# Designing a minibinder against CheD

The target is the probable chemoreceptor glutamine deamidase CheD from Fusobacteriota.

Target sequence: MTDTIKVGMADYKVGENPSKIITLGLGSCVGITIYDKGKKIGGMAHIMLPKNTNPEKRSLKFADVAIEEMIEELLKKGSRLSGLEAKIAGGSQMFAFSSSDEKKSIGYRNAVAVKQILKELKINLIAEDTGGKFGRTIELDLSTGELKIKTIGHGEKYI

Starting binder sequence: MNKTLRELLKEGMKGKEKSKKAKSEKAIDKVNAEQIKVFQKFAPKLDKEGLIYEMVDLLRNFVKTLPPQFQETLGNIVEQLKLEYDAAQ

The two are predicted to dock like this:
């Protein structure tokens, strides 16, 4: 019997095989998975904003805060940093209020910030599905490390 | 902005709406249609910021009338509409 753990906006969850972790409705937000293939444990974060610039106002809505806390929990469960793999999805521009230049969108800036943080932490980003103008729902299968991506209006794929 | 779309809807509907459960699909359609009419009537009087924020409120309310399986996904998207607008300012 598998259990499905749900992650809301500005939050993260960690789970173990055979659980699944799902987050719904990624637009400009980025979904981040960190997975330990050897131990079959992992986590998912749903971040809304790039890096936190005010250390007195830490919040899980920021990519750096959510990633750091999720990794810290995995390390306490016995993971090693070198054994962690990341996958990301989201960061779309669904609404263009001031410019159609995707690179100025908050979705693009979120994806860039997430990739930069993962690189600085030396966590291998092995797959991504970012950008575009559509919403996504994603589900991590902790038994396999596969990330299912359901694009609203366009079906499913796995990365 | 002196009055919100919510305040105007309350005045026009006497504020009797307590719960959306057990309402017939026909009754829900009426409420949604009336909210849209009020928004259309007052939209030309709003500046851009007021229009966006009142539209977000309208969408929040509409999402609550949808079948449960769509509410979290679309609710999250509506909040990200507000985020994208705020970030573009």
């Amino acid at each position: 019997m598998t259990d499905t753990i749900k992650v809301g906006m500005a939050d993260y969850k960690v789970g173990e095989n055979p659980s699944k972790i799902i987050t719904l409705g990624l637009g400009s937000c980025v979904g981040i998975t960190i997975y330990d293939k050897g131990k079959k444990i992992g986590g998912m974060a749903h971040i809304m904003l790039p890096k936190n610039t005010n250390p007195e106002k830490r919040s899980l809505k920021f990519a750096d805060v959510a990633i750091e806390e999720m990794i810290e929990e995995l390390l306490k469960k016995g993971s090693r940093l070198s054994g962690l793999e990341a996958k990301i999805a989201g960061g779309s521009q669904m609404f263009a209020f001031s410019s159609s230049d995707e690179k100025k969108s908050i979705g693009y800036r979120n994806a860039v910030a997430v990739k930069q943080i993962l690189k600085e932490l030396k966590i291998n980003l092995i797959a991504e599905d970012t950008g575009g103008k559509f919403g996504r729902t994603i589900e991590l299968d902790l038994s396999t490390g596969e990330l299912k991506i359901k694009t609203i209006g366009h079906g499913e794929k796995y990365i | 902005m002196n009055k919100t779309l919510r305040e105007l809807l309350k005045e026009g509907m006497k504020g009797k709406e307590k719960s959306k459960k057990a309402k017939s699909e026909k009754a829900i359609d009426k409420v949604n249609a009336e909210q849209i009419k009020v928004f259309q009537k007052f939209a030309p009087k709003l500046d851009k910021e007021g229009l966006i924020y009142e539209m977000v409120d309208l969408l929040r309310n509409f999402v609550k009338t949808l079948p449960p399986q769509f509410q979290e996904t679309l609710g999250n998207i509506v909040e990200q509409l507000k985020l994208e607008y705020d970030a573009a300012q």

All structures here were computed rather than measured, so every effect on binding is a prediction.

## Trial 1: L83F

With L83F, in the binder's fourth helix, computed binding went down relative to the starting design. The substitution exchanged a branched aliphatic side chain for a larger, rigid ring. Neither sequence could be placed on the target with confidence, so no contacts could explain the difference. The starting design remained the parent sequence.

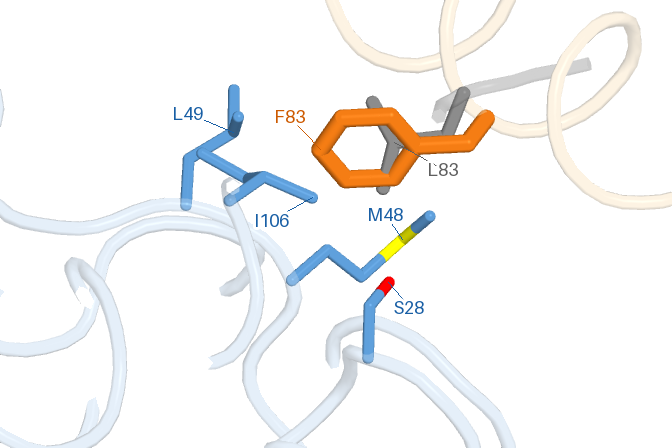
L83F is shown near target Ser28, Met48, Leu49 and Ile106, with the old side chain in gray, the new one in orange and the target's residues in blue. Throughout, dashed lines are the polar contacts of just the one model drawn; the text follows the consensus of the predictions, so the two can differ.

## Trial 2: E79L

The E79L variant was a poorer predicted binder than the parent sequence. It removed a negative charge from helix 4 and put a hydrophobic side chain in its place. The binding mode was again uncertain before and after, which left the cause open, and the substitution was dropped.

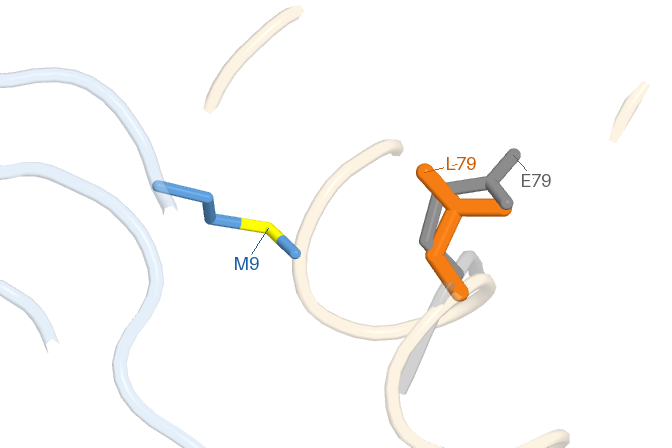
E79L is shown beside target Met9.

## Trial 3: L81M

L81M, also in helix 4, was predicted to bind more tightly. Whereas the parent sequence had no reliable placement, this variant settled on the target with binder Met81 against Phe95 and Phe97, aromatic residues of a target loop. Methionine is unbranched and more flexible than leucine, and its sulfur interacts well with aromatic rings, so it may have fitted this surface more easily. The variant became the parent sequence.

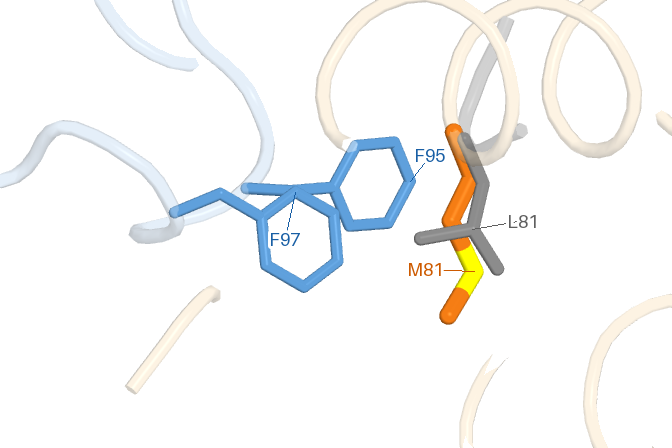
L81M is shown with target Phe95 and Phe97.

## Trial 4: E11K/E72K

The double charge reversal E11K/E72K was computed to be strongly unfavorable. In the parent sequence, Glu11 in helix 1 had no persistent contact with the target, while Glu72 in helix 4 formed a salt bridge with target Lys6 and lay against Leu24, both strand residues. The variant no longer had a well-defined position on the target.

Lysine at position 72 would replace an attraction to Lys6 with a repulsion, making it the likelier cause, although the substitutions were not tested separately. Neither was kept.

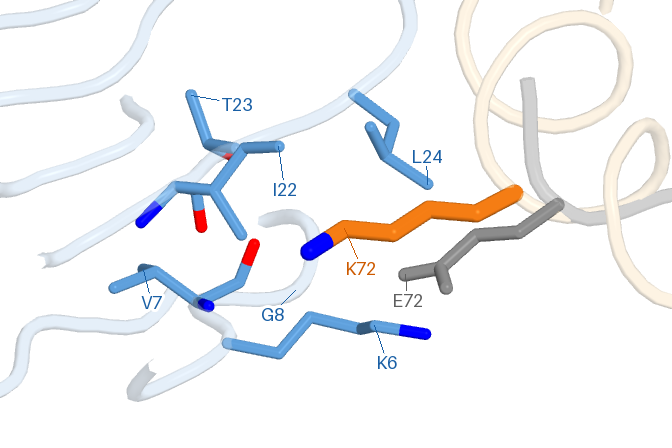
E72K is shown near target Lys6 and Leu24, with the variant laid onto the earlier design's pose.

## Trial 5: E25D

E25D left computed binding essentially unchanged. This substitution in helix 2 shortened the side chain while preserving its charge, and neither residue made lasting contact with the target. There was apparently little at the interface for it to alter, and the parent sequence kept Glu25.

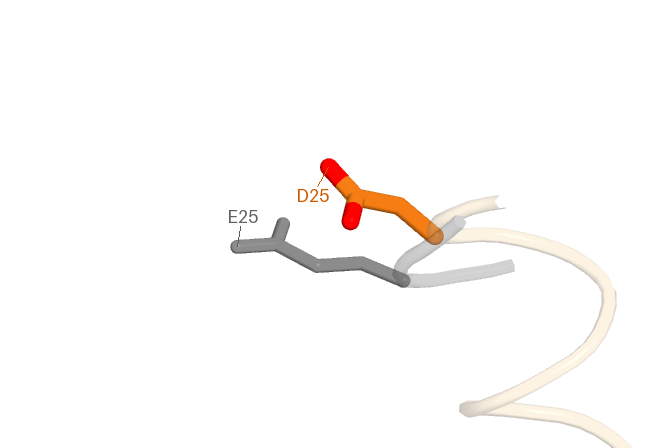
E25D is shown alone, with no target residue close enough to be drawn.

## Trial 6: Q80E

The Q80E variant was predicted to bind more weakly. Binder Gln80, in helix 4, had rested against target Met9, Gly27 and Cys29 and hydrogen-bonded to the backbone of Gly25, Gly27, Ser28 and Cys29, where a strand runs into a loop. With glutamate, the complex could not be modeled confidently.

The two side chains are similar in shape, but glutamine's neutral amide both donates and accepts hydrogen bonds. Glutamate's carboxylate normally only accepts them and is costly to shield from water, which may have made it a worse match for this stretch of backbone. Gln80 stayed.

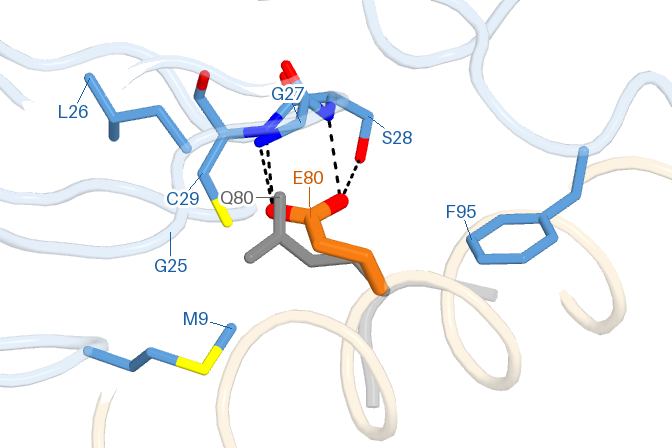
Q80E is shown with target Met9, Gly25, Gly27, Ser28 and Cys29.

## Trial 7: A88S

A88S made no appreciable difference to predicted binding. Ala88, near the end of helix 4, had sat against target Phe97 and Ser98, whereas the more polar serine only grazed them. This peripheral contact seemed to contribute little, and the substitution was not adopted.

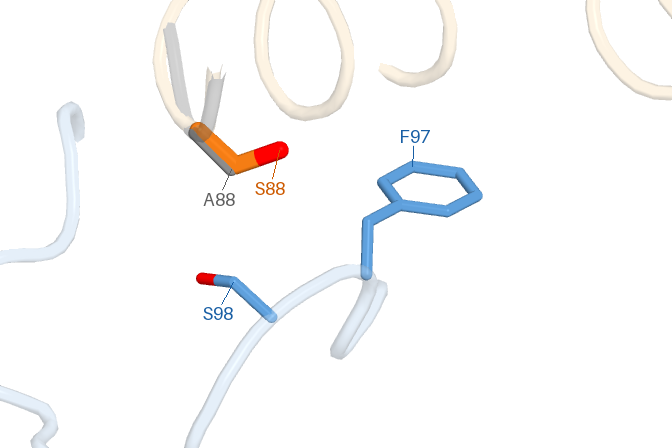
A88S is shown next to target Phe97 and Ser98.

## Trial 8: Q80E/Y85F

Computed binding went down with Q80E/Y85F, both in helix 4. This time Glu80 could be placed, hydrogen-bonding to the backbone of target Gly27, Ser28 and Cys29 and also to the Ser28 side chain. However, it lacked glutamine's bond to the Gly25 backbone and its contact with Met9. Binder Phe85 lay against target Phe97 just as tyrosine had.

Elsewhere, binder Glu84 gained contact with Met94, but Ile77 came away from Gly25 and Phe95, and Leu83 from Leu49. Since Q80E alone had also been unfavorable, it was the more probable cause, perhaps because a carboxylate could reproduce only part of the amide's bonding. The parent sequence was retained.

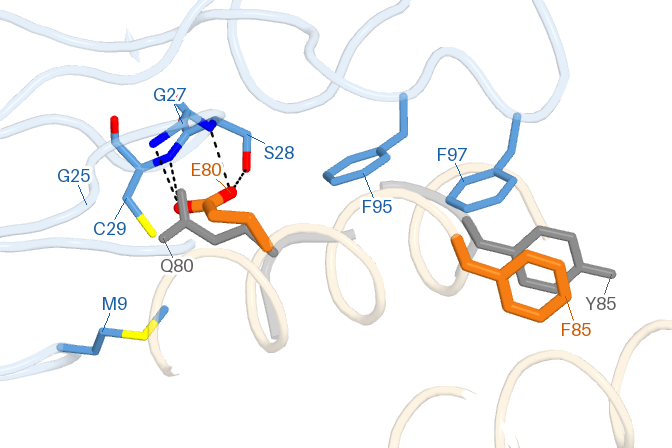
Q80E/Y85F is shown with target Met9, Gly25, Gly27, Ser28, Cys29, Phe95 and Phe97.

## Trial 9: Q35F

Q35F, in helix 2, yielded a much better predicted binder. Neither glutamine nor phenylalanine at this position made steady contact with the target, but nearby parts of the helix gained contacts. Binder Asp29 formed a hydrogen bond to the backbone of target Gly153, and Ala33 and Ile36 closed against Ile152 in the same loop. In helix 4, Leu83 lost contact with Leu49, and Glu84 with Ser28.

The effect therefore appeared indirect. A large hydrophobic ring may have improved the binder's internal packing and positioned helix 2 to reach the Ile152 loop, though the target contacts alone could not establish that. Q35F was carried into the parent sequence.

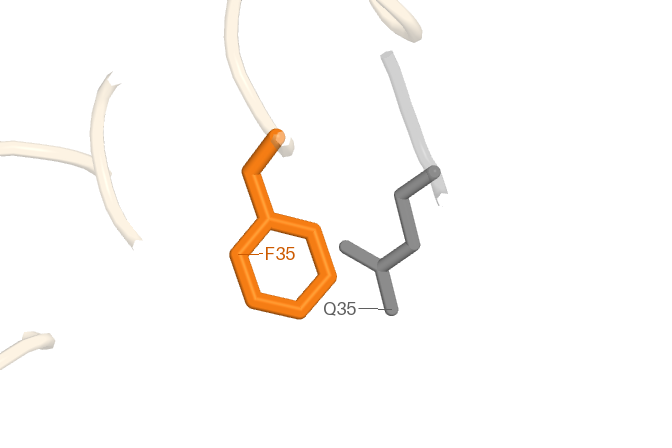
Q35F is shown with the old binder laid onto the new pose and no target residue close enough to be drawn.

## Trial 10: G12L/I77F

The pair G12L/I77F was computed to be favorable. Position 12, in helix 1, stayed clear of the target with either residue. In helix 4, Ile77 had touched target Gly25, Met94 and Phe95. Phe77 kept Gly25 and Met94, gave up Phe95, and extended to Leu26, Gly27, Gly135 and Ile152. Binder Ala43 also gained contact with Phe95.

Glycines leave the target's backbone exposed, offering a surface that a flat ring can cover. Leucine, meanwhile, favors a helix much more than glycine does and could have steadied the binder. Either effect might have contributed, and both substitutions entered the parent sequence.

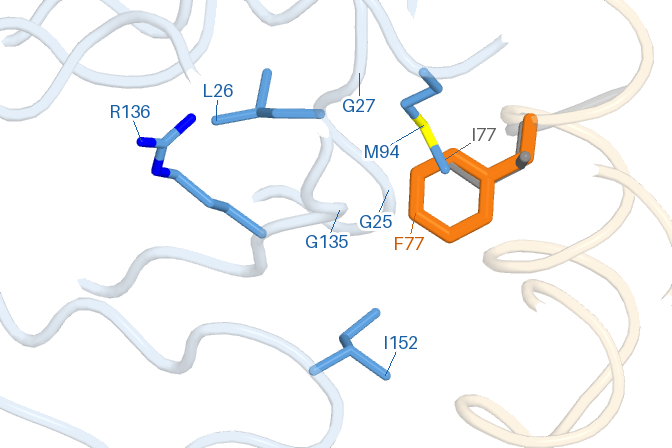
I77F is shown with target Gly25, Leu26, Gly27, Met94, Gly135 and Ile152.

## Trial 11: D47S/E72D

Predicted binding held about level with D47S/E72D. At position 47 in helix 2, serine preserved the contact with target Phe97 but lost aspartate's hydrogen bonds to the backbone and side chain of Ser98. The shorter Asp72 no longer reached target Leu24, yet still formed the salt bridge with Lys6.

Together with trial 4, this suggested that charge mattered more than length at position 72, and that the bonds to Ser98 were dispensable. Neither substitution was carried forward.

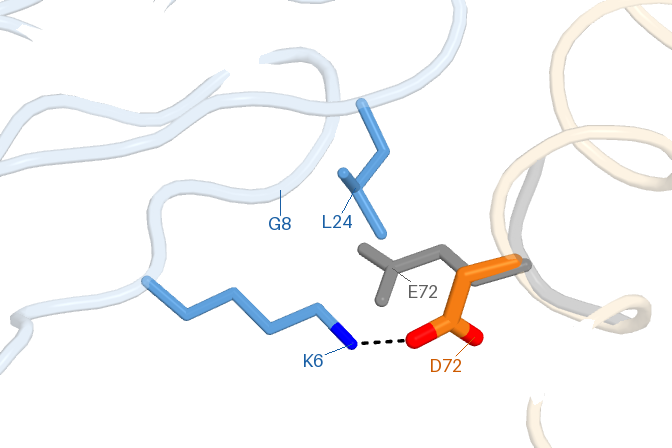
E72D is shown with target Lys6, Gly8 and Leu24.

## Trial 12: F77L

The F77L variant was predicted to bind about as well as the parent sequence. Leucine retained target Gly25 and Met94 but fell short of Leu26, Gly27, Gly135 and Ile152.

The ring's wider reach thus seemed unnecessary, which argued against crediting it for the gain in trial 10. That gain could have come from G12L, or from replacing isoleucine, whose branching near the backbone is less comfortable in a helix. Phe77 was left in place.

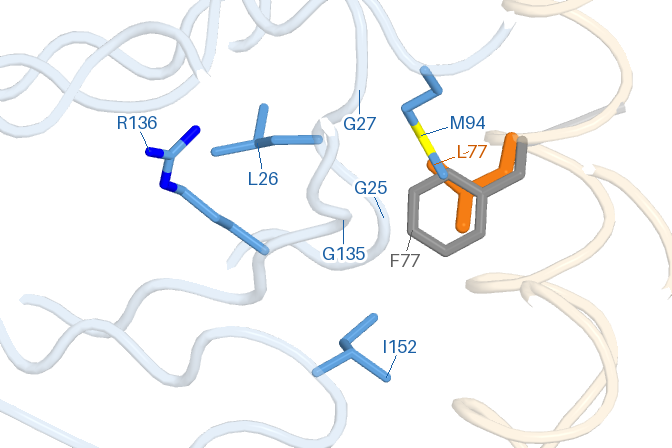
F77L is shown with target Gly25, Leu26, Gly27, Met94, Gly135 and Ile152.

## Trial 13: Y85F

On its own, Y85F was computed to be roughly neutral. Both rings lay against target Phe97, so the tyrosine hydroxyl appeared to add little. This supported Q80E as the source of the decline in trial 8, although the parent sequence had changed since then. Tyr85 was kept.

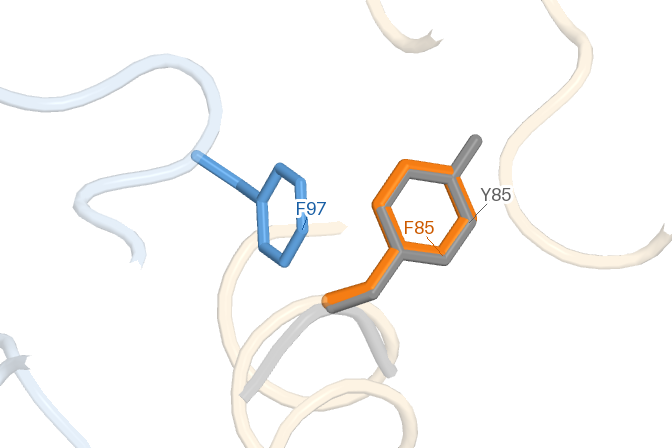
Y85F is shown beside target Phe97.

## Trial 14: F39L

F39L, in helix 2, had little effect on computed binding. Leucine met target Phe95 as phenylalanine had, suggesting that hydrophobic contact was sufficient here without a second aromatic ring. The parent sequence did not change.

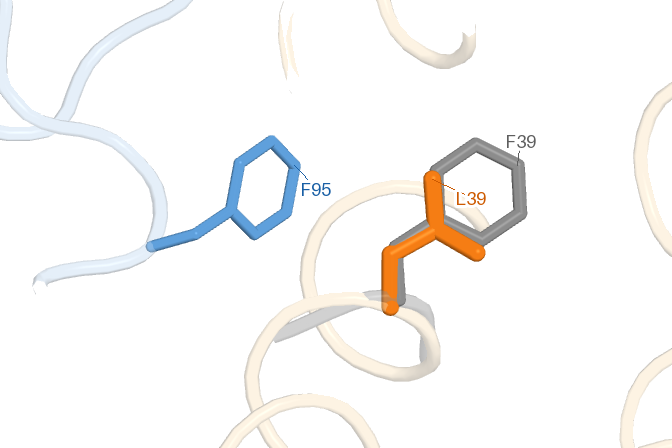
F39L is shown beside target Phe95.

## Trial 15: A87D

With A87D, predicted binding stayed about where it was. Near the end of helix 4, aspartate kept alanine's contact with Ile106 and added a salt bridge to Arg109, both in a target helix. Elsewhere, binder Ala43 lost contact with Phe95.

A salt bridge at the rim of an interface competes with water and often gains little, and the lost packing may have offset any benefit. The substitution was not retained.

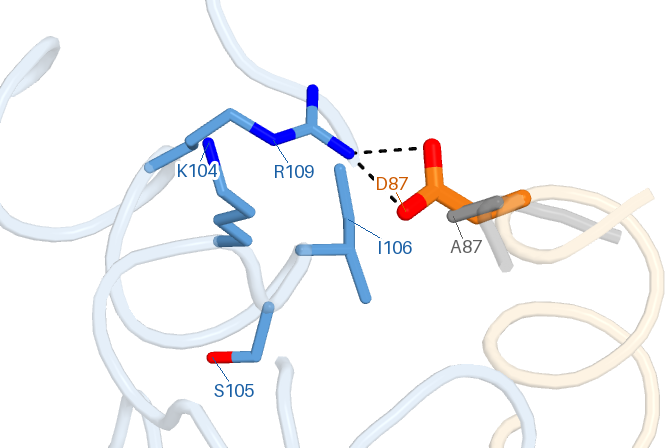
A87D is shown with target Ile106 and Arg109.

## The best design and what the target favors

The best design came from trial 10 and carried G12L/Q35F/I77F/L81M. It had a confidently modeled interface and was a far better predicted binder than the starting design.

Final binder sequence: MNKTLRELLKELMKGKEKSKKAKSEKAIDKVNAEFIKVFQKFAPKLDKEGLIYEMVDLLRNFVKTLPPQFQETLGNFVEQMKLEYDAAQ

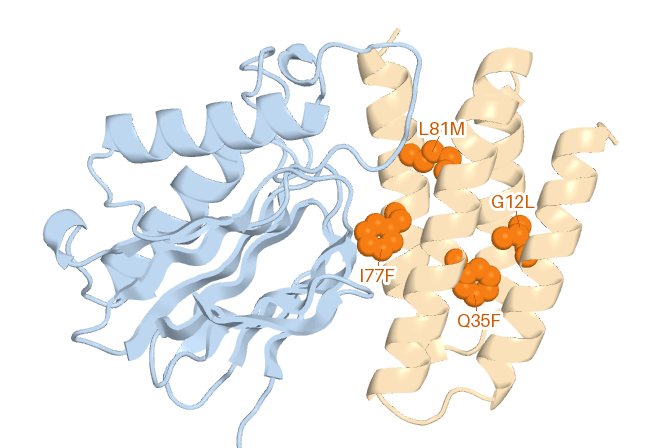
The final complex is shown with the target in pale blue, the binder in pale orange and the side chains that differ from the start as orange spheres.

The predictions favored an interface carried by binder helices 2 and 4, with hydrophobic side chains around the target loop bearing Met94, Phe95 and Phe97. Methionine was preferred to leucine at binder position 81, while Phe or Leu served at 39 and 77, and Tyr or Phe at 85. Binder Ala33 and Ile36 covered target Ile152, and Gln40 and Glu84 hydrogen-bonded to the backbone around Met94, though none of these was varied.

Among the polar contacts, the models favored glutamine's neutral amide at position 80, facing the target backbone from Gly25 to Cys29, and an acidic residue of either length at 72, facing Lys6. Away from the interface, they strongly favored Phe35, probably for its effect on the binder's own structure. Leu12 helped or was tolerated, but was never tested alone.

The predictions argued against glutamate at 80 and, less directly, lysine at 72. L83F and E79L were also unfavorable, though only tested before a reliable binding mode emerged. Adding a salt bridge to target Arg109 or removing hydrogen bonds to Ser98 barely moved computed binding, so a greater number of contacts was not in itself the mark of a better design.